Student: How does an antibody grip a site where acidic, basic and amide side chains crowd beside hydrophobic ones? The target is a DUF2922 domain-containing protein from Jeotgalicoccus, and the binder is an antibody Fv.

Target: MEEKLVMVFITNQEKRYTLTINNPKEGLTAAEVEAEAARLIAENVLRPSQGIPVSLYSAKIVNTSTEVLK

Starting Fv: VH: EVQLVESGGGVVQPGRSLRLSCAASGFTFSDHFMHWVRQAPGKGPEWVAVIYTDPTLSHSADSVKGRFTISRDNSFNTLYLQMNSLGPEDTAVYYCARVRTFERDLDTVSTFLFWGQGTLVTVSS VL: QSVLTQPPSVSGAPGQRVTISCTGSSSNIGAGSEVHWYQQLPGRAPKLLIFDNNQRPSGVPDRFSGSKSGTSASLAITGLQTEDEAYYYCQSFDKSLNVFVFGGGTKVTVL

Co-folded model of the target and the binder:
């Protein structure tokens, strides 16, 4: 099963920027995601064309699975 | 219905202070950046300041930096502008403003869709 | 002095077409920032007329249209009507100054 953490940030231009992290830590909590988002914002390293991320809008874990049909 | 109602304007002498308030309703206040925009008589609008969804983060125009402080109380859905060291150049109608709501098919956020009716600040002797 | 430059006035007879220019720079419109337009009737707050260069909000007639090219944008009003007499402002974002920027406004007079 492949998991992805999908984080949507709001930028200083009030646009959305989506960052996807593959295979995040198992058992990741909402508090840990908010801390990671805060770290990314504080380090000020993200430079998407949408602008500089300044807050976390949403985050989710997306799971993919394959069902084998006979 | 989104509503923004400014208050606290008036006539003040140069060098004095004034605090503006904006009561917000009809949307989840804490999910949105909030702005002050002012318009001097006969002039175009001038963006003054933004406060982010994290109330510790804000940004203001150079013309007011160090004199004006934007703040918010997410518990009471209220935006504030503390204006210190007022001069005649600060005479304007002050609007509380919000950009468009995020929607699946409308993914733009850089326009001021919702404006209050404004509160007049006059700085004169 | 406004960061975005607009003509102070334009005029036209009913039924005519008028255009309003909005000239920016390489740090705002020329950097790819969208342009938005507001209509302001006397004594009223500005009202969003065009967003994202050329999109109309619900309730705005299709005789209003916008475009953007290079460092400039344009608002066009076709079939000019007496109720179109107002001030019109363009707005964008300046990526170097990290601020929202507005034009000085254009008064449209219907003759």
């Amino acid at each position: 099963m492949e998991e992805k953490l999908v984080m949507v940030f709001i930028t200083n231009q009030e646009k959305r920027y989506t960052l996807t992290i593959n295979n995040p830590k198992e058992g990741l909590t909402a508090a840990e995601v908010e801390a990671e988002a805060a770290r990314l914002i504080a380090e000020n390293v993200l430079r998407p064309s949408q602008g500089i991320p300044v807050s976390l809008y949403s985050a989710k874990i997306v799971n993919t699975s394959t069902e084998v049909l006979k | 219905e989104v509503q923004l109602v400014e208050s606290g304007g008036g006539v003040v002498q140069p060098g004095r202070s004034l605090r503006l308030s904006c009561a917000a309703s009809g949307f989840t206040f804490s999910d949105h950046f909030m702005h002050w925009v002012r318009q001097a008589p006969g002039k175009g609008p001038e963006w003054v300041a933004v406060i982010y969804t994290d109330p510790t983060l804000s940004h203001s125009a150079d013309s007011v930096k160090g004199r004006f402080t934007i703040s918010r109380d997410n518990s009471f859905n209220t935006l504030y502008l503390q204006m210190n060291s007022l001069g005649p150049e600060d005479t304007a109608v002050y609007y509380c403003a919000r950009v468009r709501t995020f929607e699946r098919d409308l993914d733009t956020v850089s326009t001021f869709l919702f404006w209050g009716q404004g509160t007049l600040v006059t700085v004169s002797s | 002095q406004s960061v975005l430059t607009q003509p102070p006035s334009v005029s036209g007879a009913p039924g005519q077409r008028v255009t309003i220019s909005c000239t920016g720079s390489s740090s705002n419109i020329g950097a790819g920032s969208e342009v938005h337009w507001y209509q302001q009737l006397p004594g009223r707050a500005p009202k969003l007329l065009i967003f994202d260069n050329n999109q109309r909000p619900s309730g705005v007639p299709d005789r209003f249209s916008g475009s953007k090219s290079g460092t400039s944008a344009s608002l066009a009003i076709t079939g000019l009507q007496t109720e179109d007499e107002a001030y019109y402002y363009c707005q964008s974002f300046d990526k170097s100054l990290n601020v929202f920027v507005f034009g000085g406004g254009t008064k449209v007079t219907v003759l």

Tutor: It must cover the hydrophobic surface while giving polar groups partners to replace the water they lose. Every structure and outcome here is a prediction, with no binding measurement behind it. Numbering runs sequentially along each chain, and each round modifies the best design so far, the parent sequence.

Student: What comes of heavy-chain E103Q + light-chain K95S? E103 makes a backbone hydrogen bond with target R16, and K95 grazes target Q13 and S49.

Tutor: Predicted affinity falls, so the parent sequence stays. No reliable pose emerges, though removing a negative charge near target R16 may contribute.

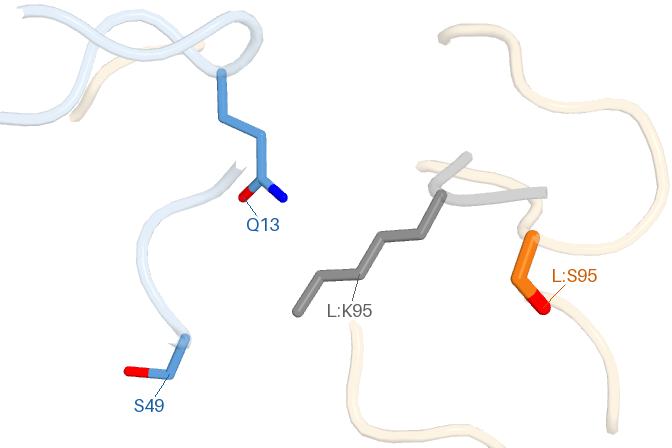
Light-chain K95S is shown near target Q13 and S49, with the old side chain gray, the new one orange and target residues blue. Each close-up shows one of several predicted models, with close polar atoms joined by dashes; the text goes by what most predictions agree on, which may be fewer bonds.

Student: And heavy-chain D107G+T111V + light-chain N98Q? D107 brushes target R16, T111 has no stable contact, and N98 hydrogen-bonds to target N12.

Tutor: This ranks far higher and becomes the parent sequence. Q98, one methylene longer, keeps the bond and also reaches target I52. Heavy-chain E103 gains a salt bridge to target R16, and heavy-chain T108 bonds to that residue's backbone. Perhaps glycine lets CDR-H3 settle differently, although the changes share the credit. There are apparent costs: heavy-chain F102 leaves target I10 and Y57, and heavy-chain R104 approaches the likewise positive target K15.

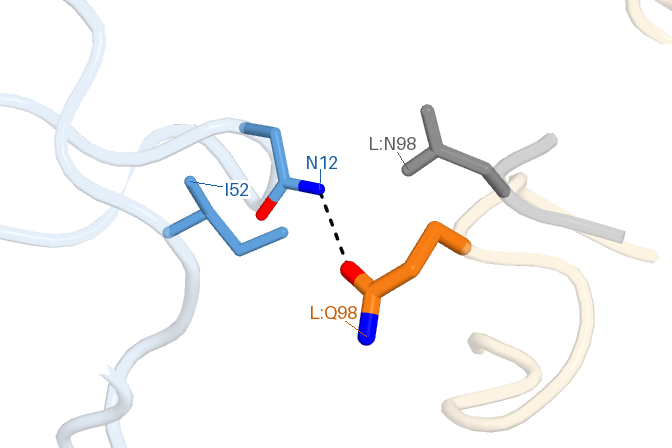
Light-chain N98Q is shown with target N12 and I52.

Student: What about heavy-chain T53D + light-chain E34Q+F100P? T53 hydrogen-bonds to target S55, E34 forms a salt bridge with target K15, and F100 rests against target Q13.

Tutor: The combination is predicted to diminish binding greatly and is dropped. Its placement is uncertain, but neutralizing E34 would remove a charge pair, and proline could distort CDR-L3.

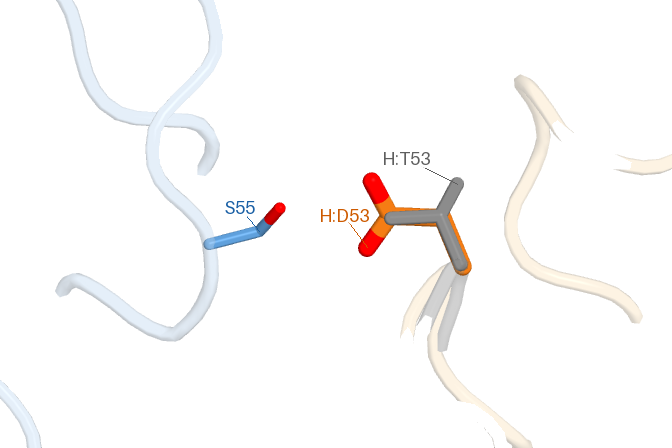
Heavy-chain T53D is shown with target S55.

Student: How does heavy-chain F33I+L57K + light-chain E34Q fare? F33, in CDR-H1, covers target I10, E14, V54 and S55; L57 grazes target V54; E34 pairs with target K15.

Tutor: It ranks far lower, with no dependable model of the complex. E34Q recurs, casting suspicion on the missing salt bridge, but losing the broad phenyl ring could matter as much.

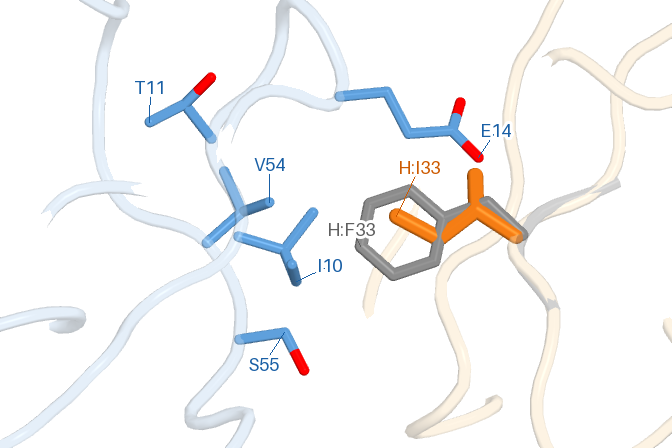
Heavy-chain F33I appears with target I10, E14, V54 and S55.

Student: Next is heavy-chain L57R+R100K. L57, in CDR-H2, only skims target V54, and R100 has no lasting contact. What happens?

Tutor: Predicted affinity rises, and both changes carry forward. R57 hydrogen-bonds to the backbone of target V54, while K100 still lacks a steady partner. Arginine's long reach and hydrogen-bond donors are the likelier explanation, though neither change is tested alone.

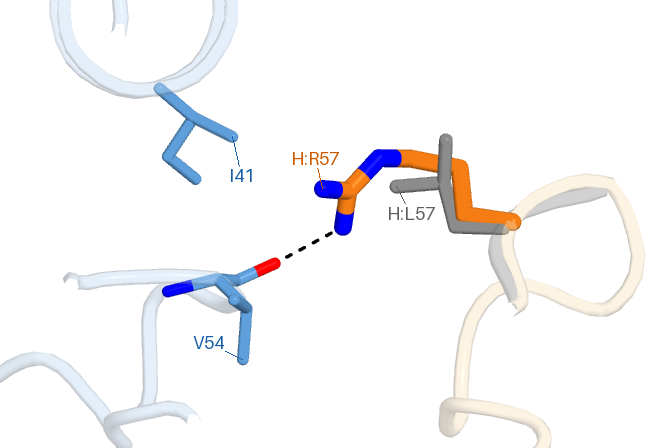
Heavy-chain L57R appears with target I41 and V54.

Student: And heavy-chain T108L + light-chain F93V+F100I? T108 lies against target R16 and bonds to its backbone. In CDR-L3, F93 contacts target N12 and Q13, and F100 also meets Q13.

Tutor: The variant underperforms badly in silico, and its contacts cannot be assigned. Leucine lacks threonine's hydroxyl, and branched side chains may cover target Q13's flat amide less well than rings do.

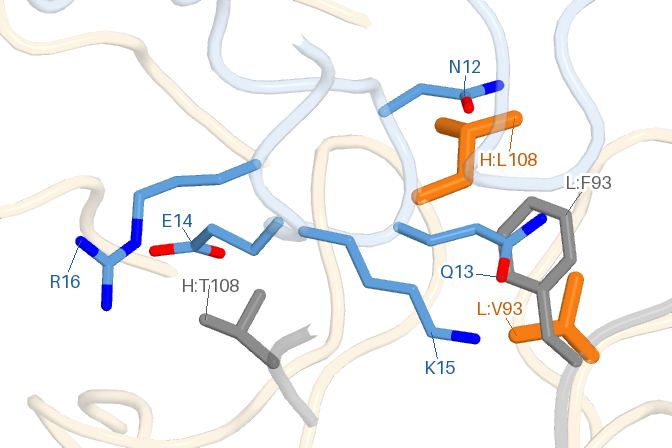
Heavy-chain T108L + light-chain F93V are shown with target N12 through R16.

Student: What of heavy-chain F33V+R57Y+S110D? F33 spans its patch around target I10, R57 bonds to target V54's backbone, and S110 touches target E14 and bonds to its backbone.

Tutor: Predicted affinity falls sharply, leaving no trustworthy pose. Aspartate may repel target E14, while valine offers less surface than phenylalanine.

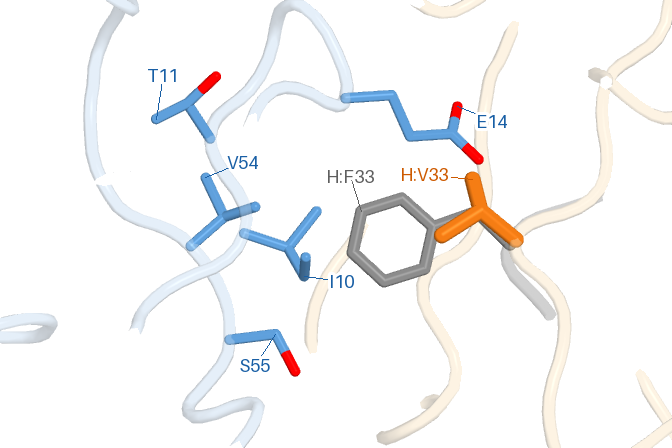
Heavy-chain F33V is shown with target I10, E14, V54 and S55.

Student: How about heavy-chain Y52G+T101I + light-chain F93L? Y52 leans on target V54, T101 brushes target E14, and F93 meets target N12 and Q13.

Tutor: It ranks far lower. G52 scarcely reaches V54, I101 still only brushes E14, and L93 contacts target Q13 and K15. Heavy-chain R57 and T108 lose their hydrogen bonds to the target backbone, and heavy-chain F33 leaves target S55. New packing, of heavy-chain V50 against target N12 and R57 against target A38 and V54, apparently cannot compensate.

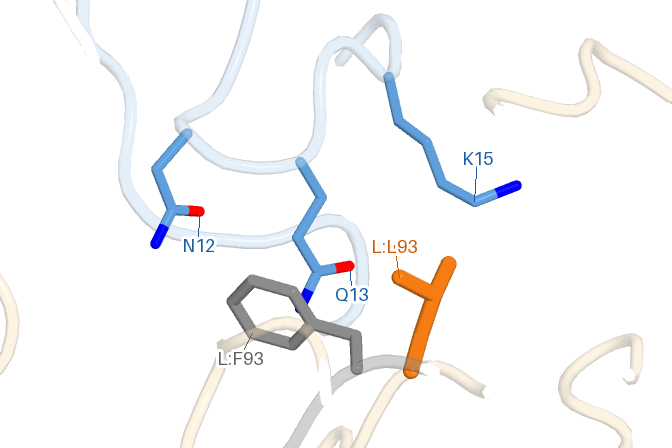
Light-chain F93L appears with target N12, Q13 and K15.

Student: What follows from heavy-chain F33P+T53V + light-chain F93L? The rings cover their patches around target V54 and Q13, and T53 bonds to target S55.

Tutor: This is predicted to diminish binding severely, and no clear arrangement emerges. Valine mimics threonine's shape without its hydroxyl, which plausibly compounds the loss of both rings.

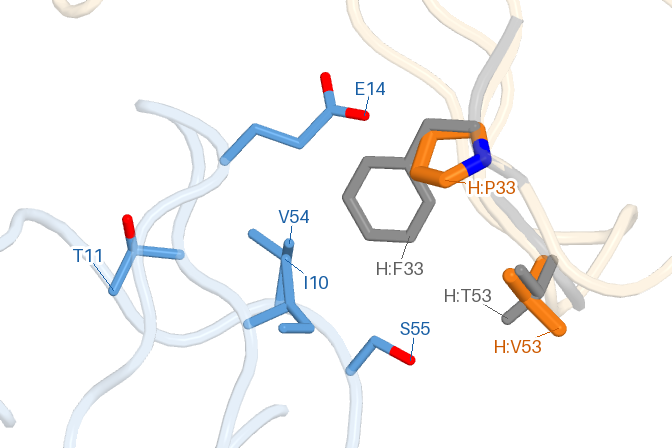
Heavy-chain F33P+T53V appear with target I10, E14, V54 and S55.

Student: And heavy-chain R57K+D105P + light-chain Q98N? R57 bonds to target V54's backbone, D105 has no regular partner, and Q98 engages target N12 and I52.

Tutor: Predicted affinity falls. Neither K57 nor P105 holds a contact, and N98 keeps the N12 bond but loses I52. This suggests that reach matters, and that positive charge alone does not replace arginine.

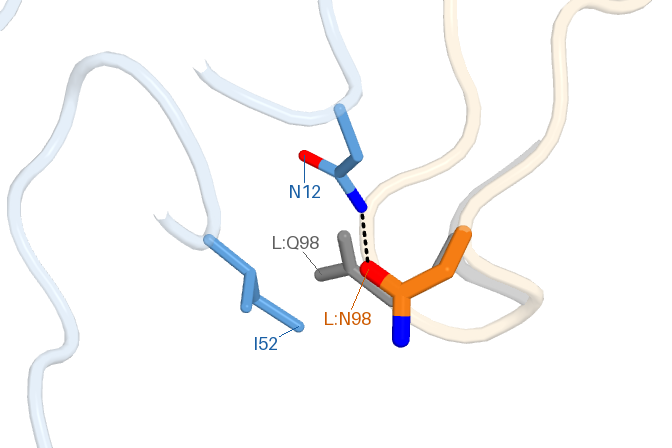
Light-chain Q98N is shown with target N12 and I52.

Student: What does heavy-chain S58N+V99M+T101M do? S58 has no stable contact, V99 sits against target E14, and T101 just grazes it.

Tutor: It outperforms the parent sequence in silico and replaces it. N58 remains unengaged, M99 keeps the E14 contact, and M101 now lies against target K15 and R16. Flexible methionine probably suits the hydrocarbon stems of those charged residues, though its contribution is not isolated.

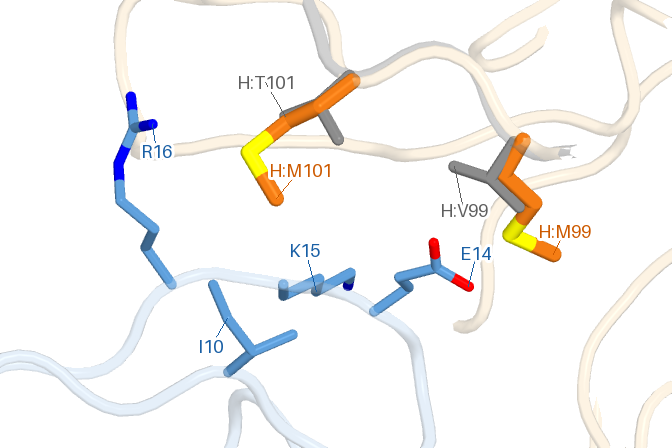
Heavy-chain V99M+T101M are shown with target I10, E14, K15 and R16.

Student: How does heavy-chain F33R+Y52N + light-chain F93Y compare? F33 covers target I10, E14, V54 and S55, Y52 touches V54, and F93 touches target Q13.

Tutor: It ranks lower. R33 forms a salt bridge with E14 and bonds to target N12's backbone, N52 retains V54, and Y93 keeps Q13 while bonding to N12. However, heavy-chain T53 and R57 lose their hydrogen bonds, and light-chain Q98 leaves target I52. The new polar contacts seem not to repay those losses and the narrower packing.

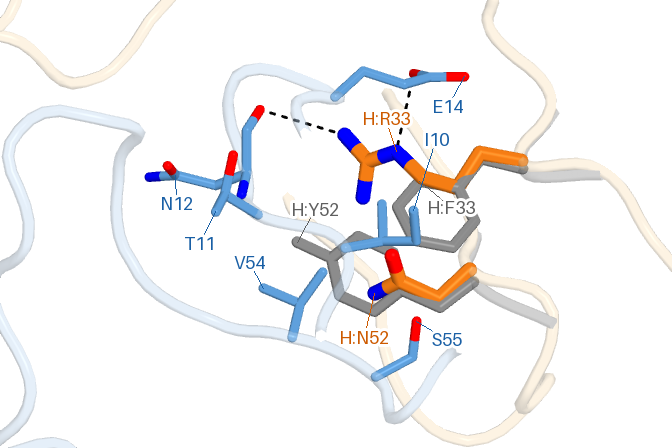
Heavy-chain F33R+Y52N appear with target I10, N12, E14, V54 and S55.

Student: And heavy-chain F33G + light-chain F93L+K95R? F33 covers that same patch, F93 meets target Q13, and K95 skims target Q13 and S49.

Tutor: Predicted affinity falls steeply, without a credible pose to inspect. Glycine has no side chain, so it probably leaves a gap where the ring lies.

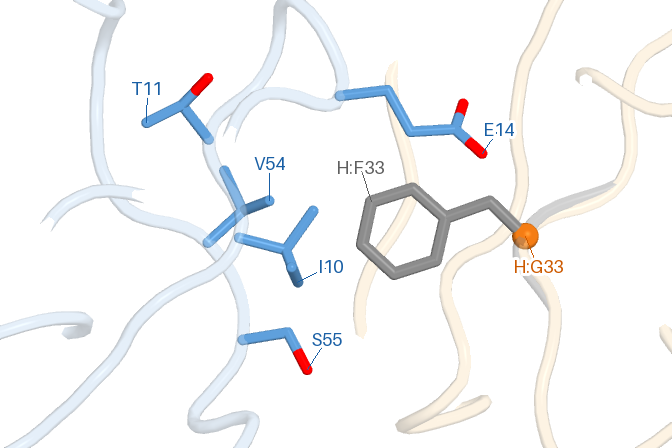
Heavy-chain F33G is shown with target I10, E14, V54 and S55.

Student: What about heavy-chain F33W+H35N + light-chain K95H? F33 and K95 have those same contacts, and H35 hydrogen-bonds to target E14.

Tutor: This underperforms greatly in silico, and the geometry is unresolved. Tryptophan may be too bulky, or asparagine too short to reach E14.

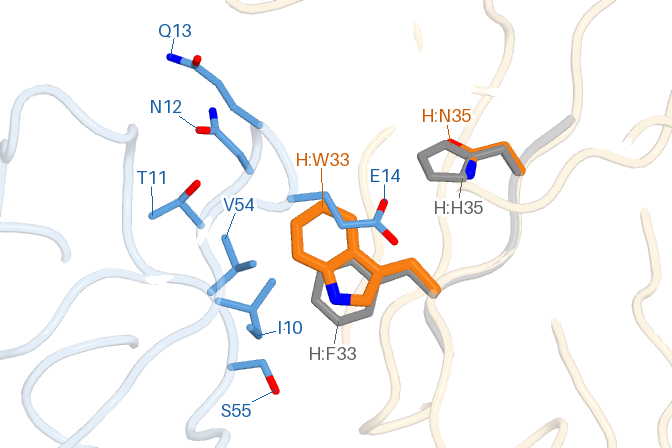
Heavy-chain F33W+H35N are shown with target I10 through E14, V54 and S55.

Student: How does heavy-chain E103D + light-chain E34D+F93Y fare? E103 and E34 form salt bridges with target R16 and K15, respectively, and F93 rests on target Q13.

Tutor: It is predicted to diminish binding substantially. With no reliable structure the cause is open, but aspartate is one methylene shorter than glutamate and may hold each charge too far from its partner.

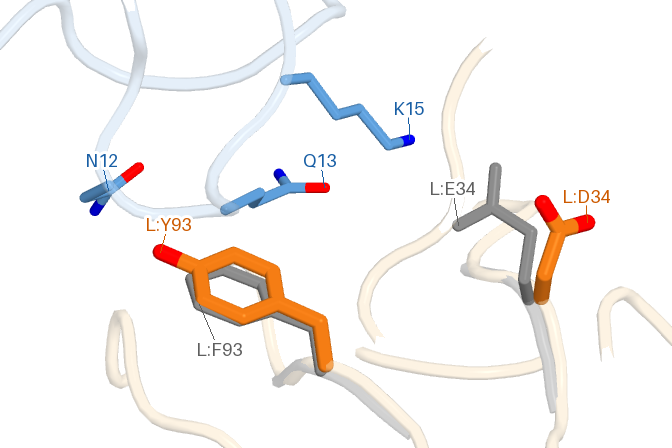
Light-chain E34D+F93Y appear with target N12, Q13 and K15.

Student: And heavy-chain M99W+E103S+R104K? M99 contacts target E14, E103 pairs with target R16, and R104 sits near target K15.

Tutor: It ranks far lower and cannot be placed with confidence. Tryptophan may crowd E14, serine cannot form the salt bridge, and lysine keeps the positive charge that could repel K15.

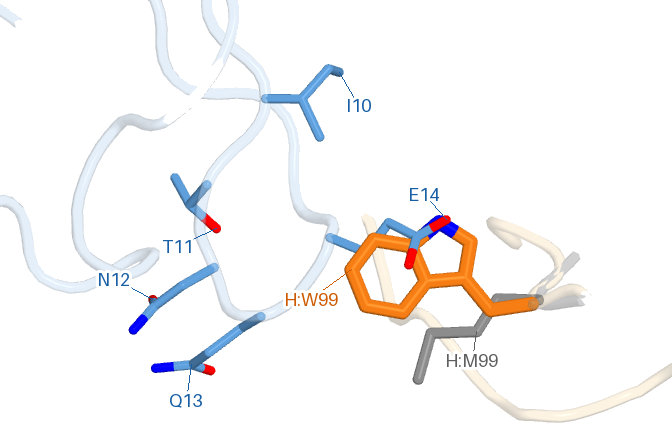
Heavy-chain M99W appears with target I10 through E14.

Student: Which design comes out best overall?

Tutor: The one carrying heavy-chain L57R+S58N+V99M+R100K+T101M+D107G+T111V + light-chain N98Q. It ranks far higher than the start, with a confidently predicted interface.

Its sequence: VH: EVQLVESGGGVVQPGRSLRLSCAASGFTFSDHFMHWVRQAPGKGPEWVAVIYTDPTRNHSADSVKGRFTISRDNSFNTLYLQMNSLGPEDTAVYYCARMKMFERDLGTVSVFLFWGQGTLVTVSS VL: QSVLTQPPSVSGAPGQRVTISCTGSSSNIGAGSEVHWYQQLPGRAPKLLIFDNNQRPSGVPDRFSGSKSGTSASLAITGLQTEDEAYYYCQSFDKSLQVFVFGGGTKVTVL

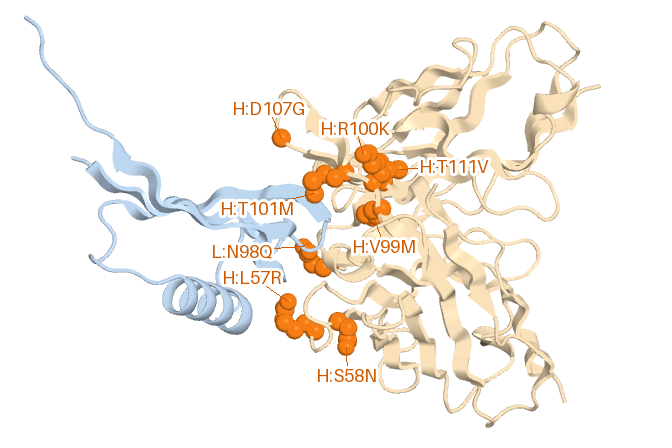
The whole final complex shows the target in pale blue, the binder in pale orange and side chains that differ from the start as orange spheres.

Student: So what does this target want from a binder?

Tutor: The predictions favor ring packing surrounded by polar groups with enough reach. That means heavy-chain F33 over target I10, E14 and V54, heavy-chain Y52 beside V54, and light-chain F93 and F100 against target Q13. Glutamates at light-chain 34 and heavy-chain 103 pair with target K15 and R16, while methionines at heavy-chain 99 and 101 line target E14 through R16.

The favored hydrogen bonds join heavy-chain H35 and T53 to target E14 and S55, light-chain Q98 to target N12, and heavy-chain R57, T108 and S110 to the target backbone.

Because changes come in groups, each single-position preference is an inference. Still, the predictions argue against replacing those rings, shortening or neutralizing the glutamates, crowding target E14 with tryptophan or another acid, and giving up hydrogen bonds to the target backbone for new contacts elsewhere.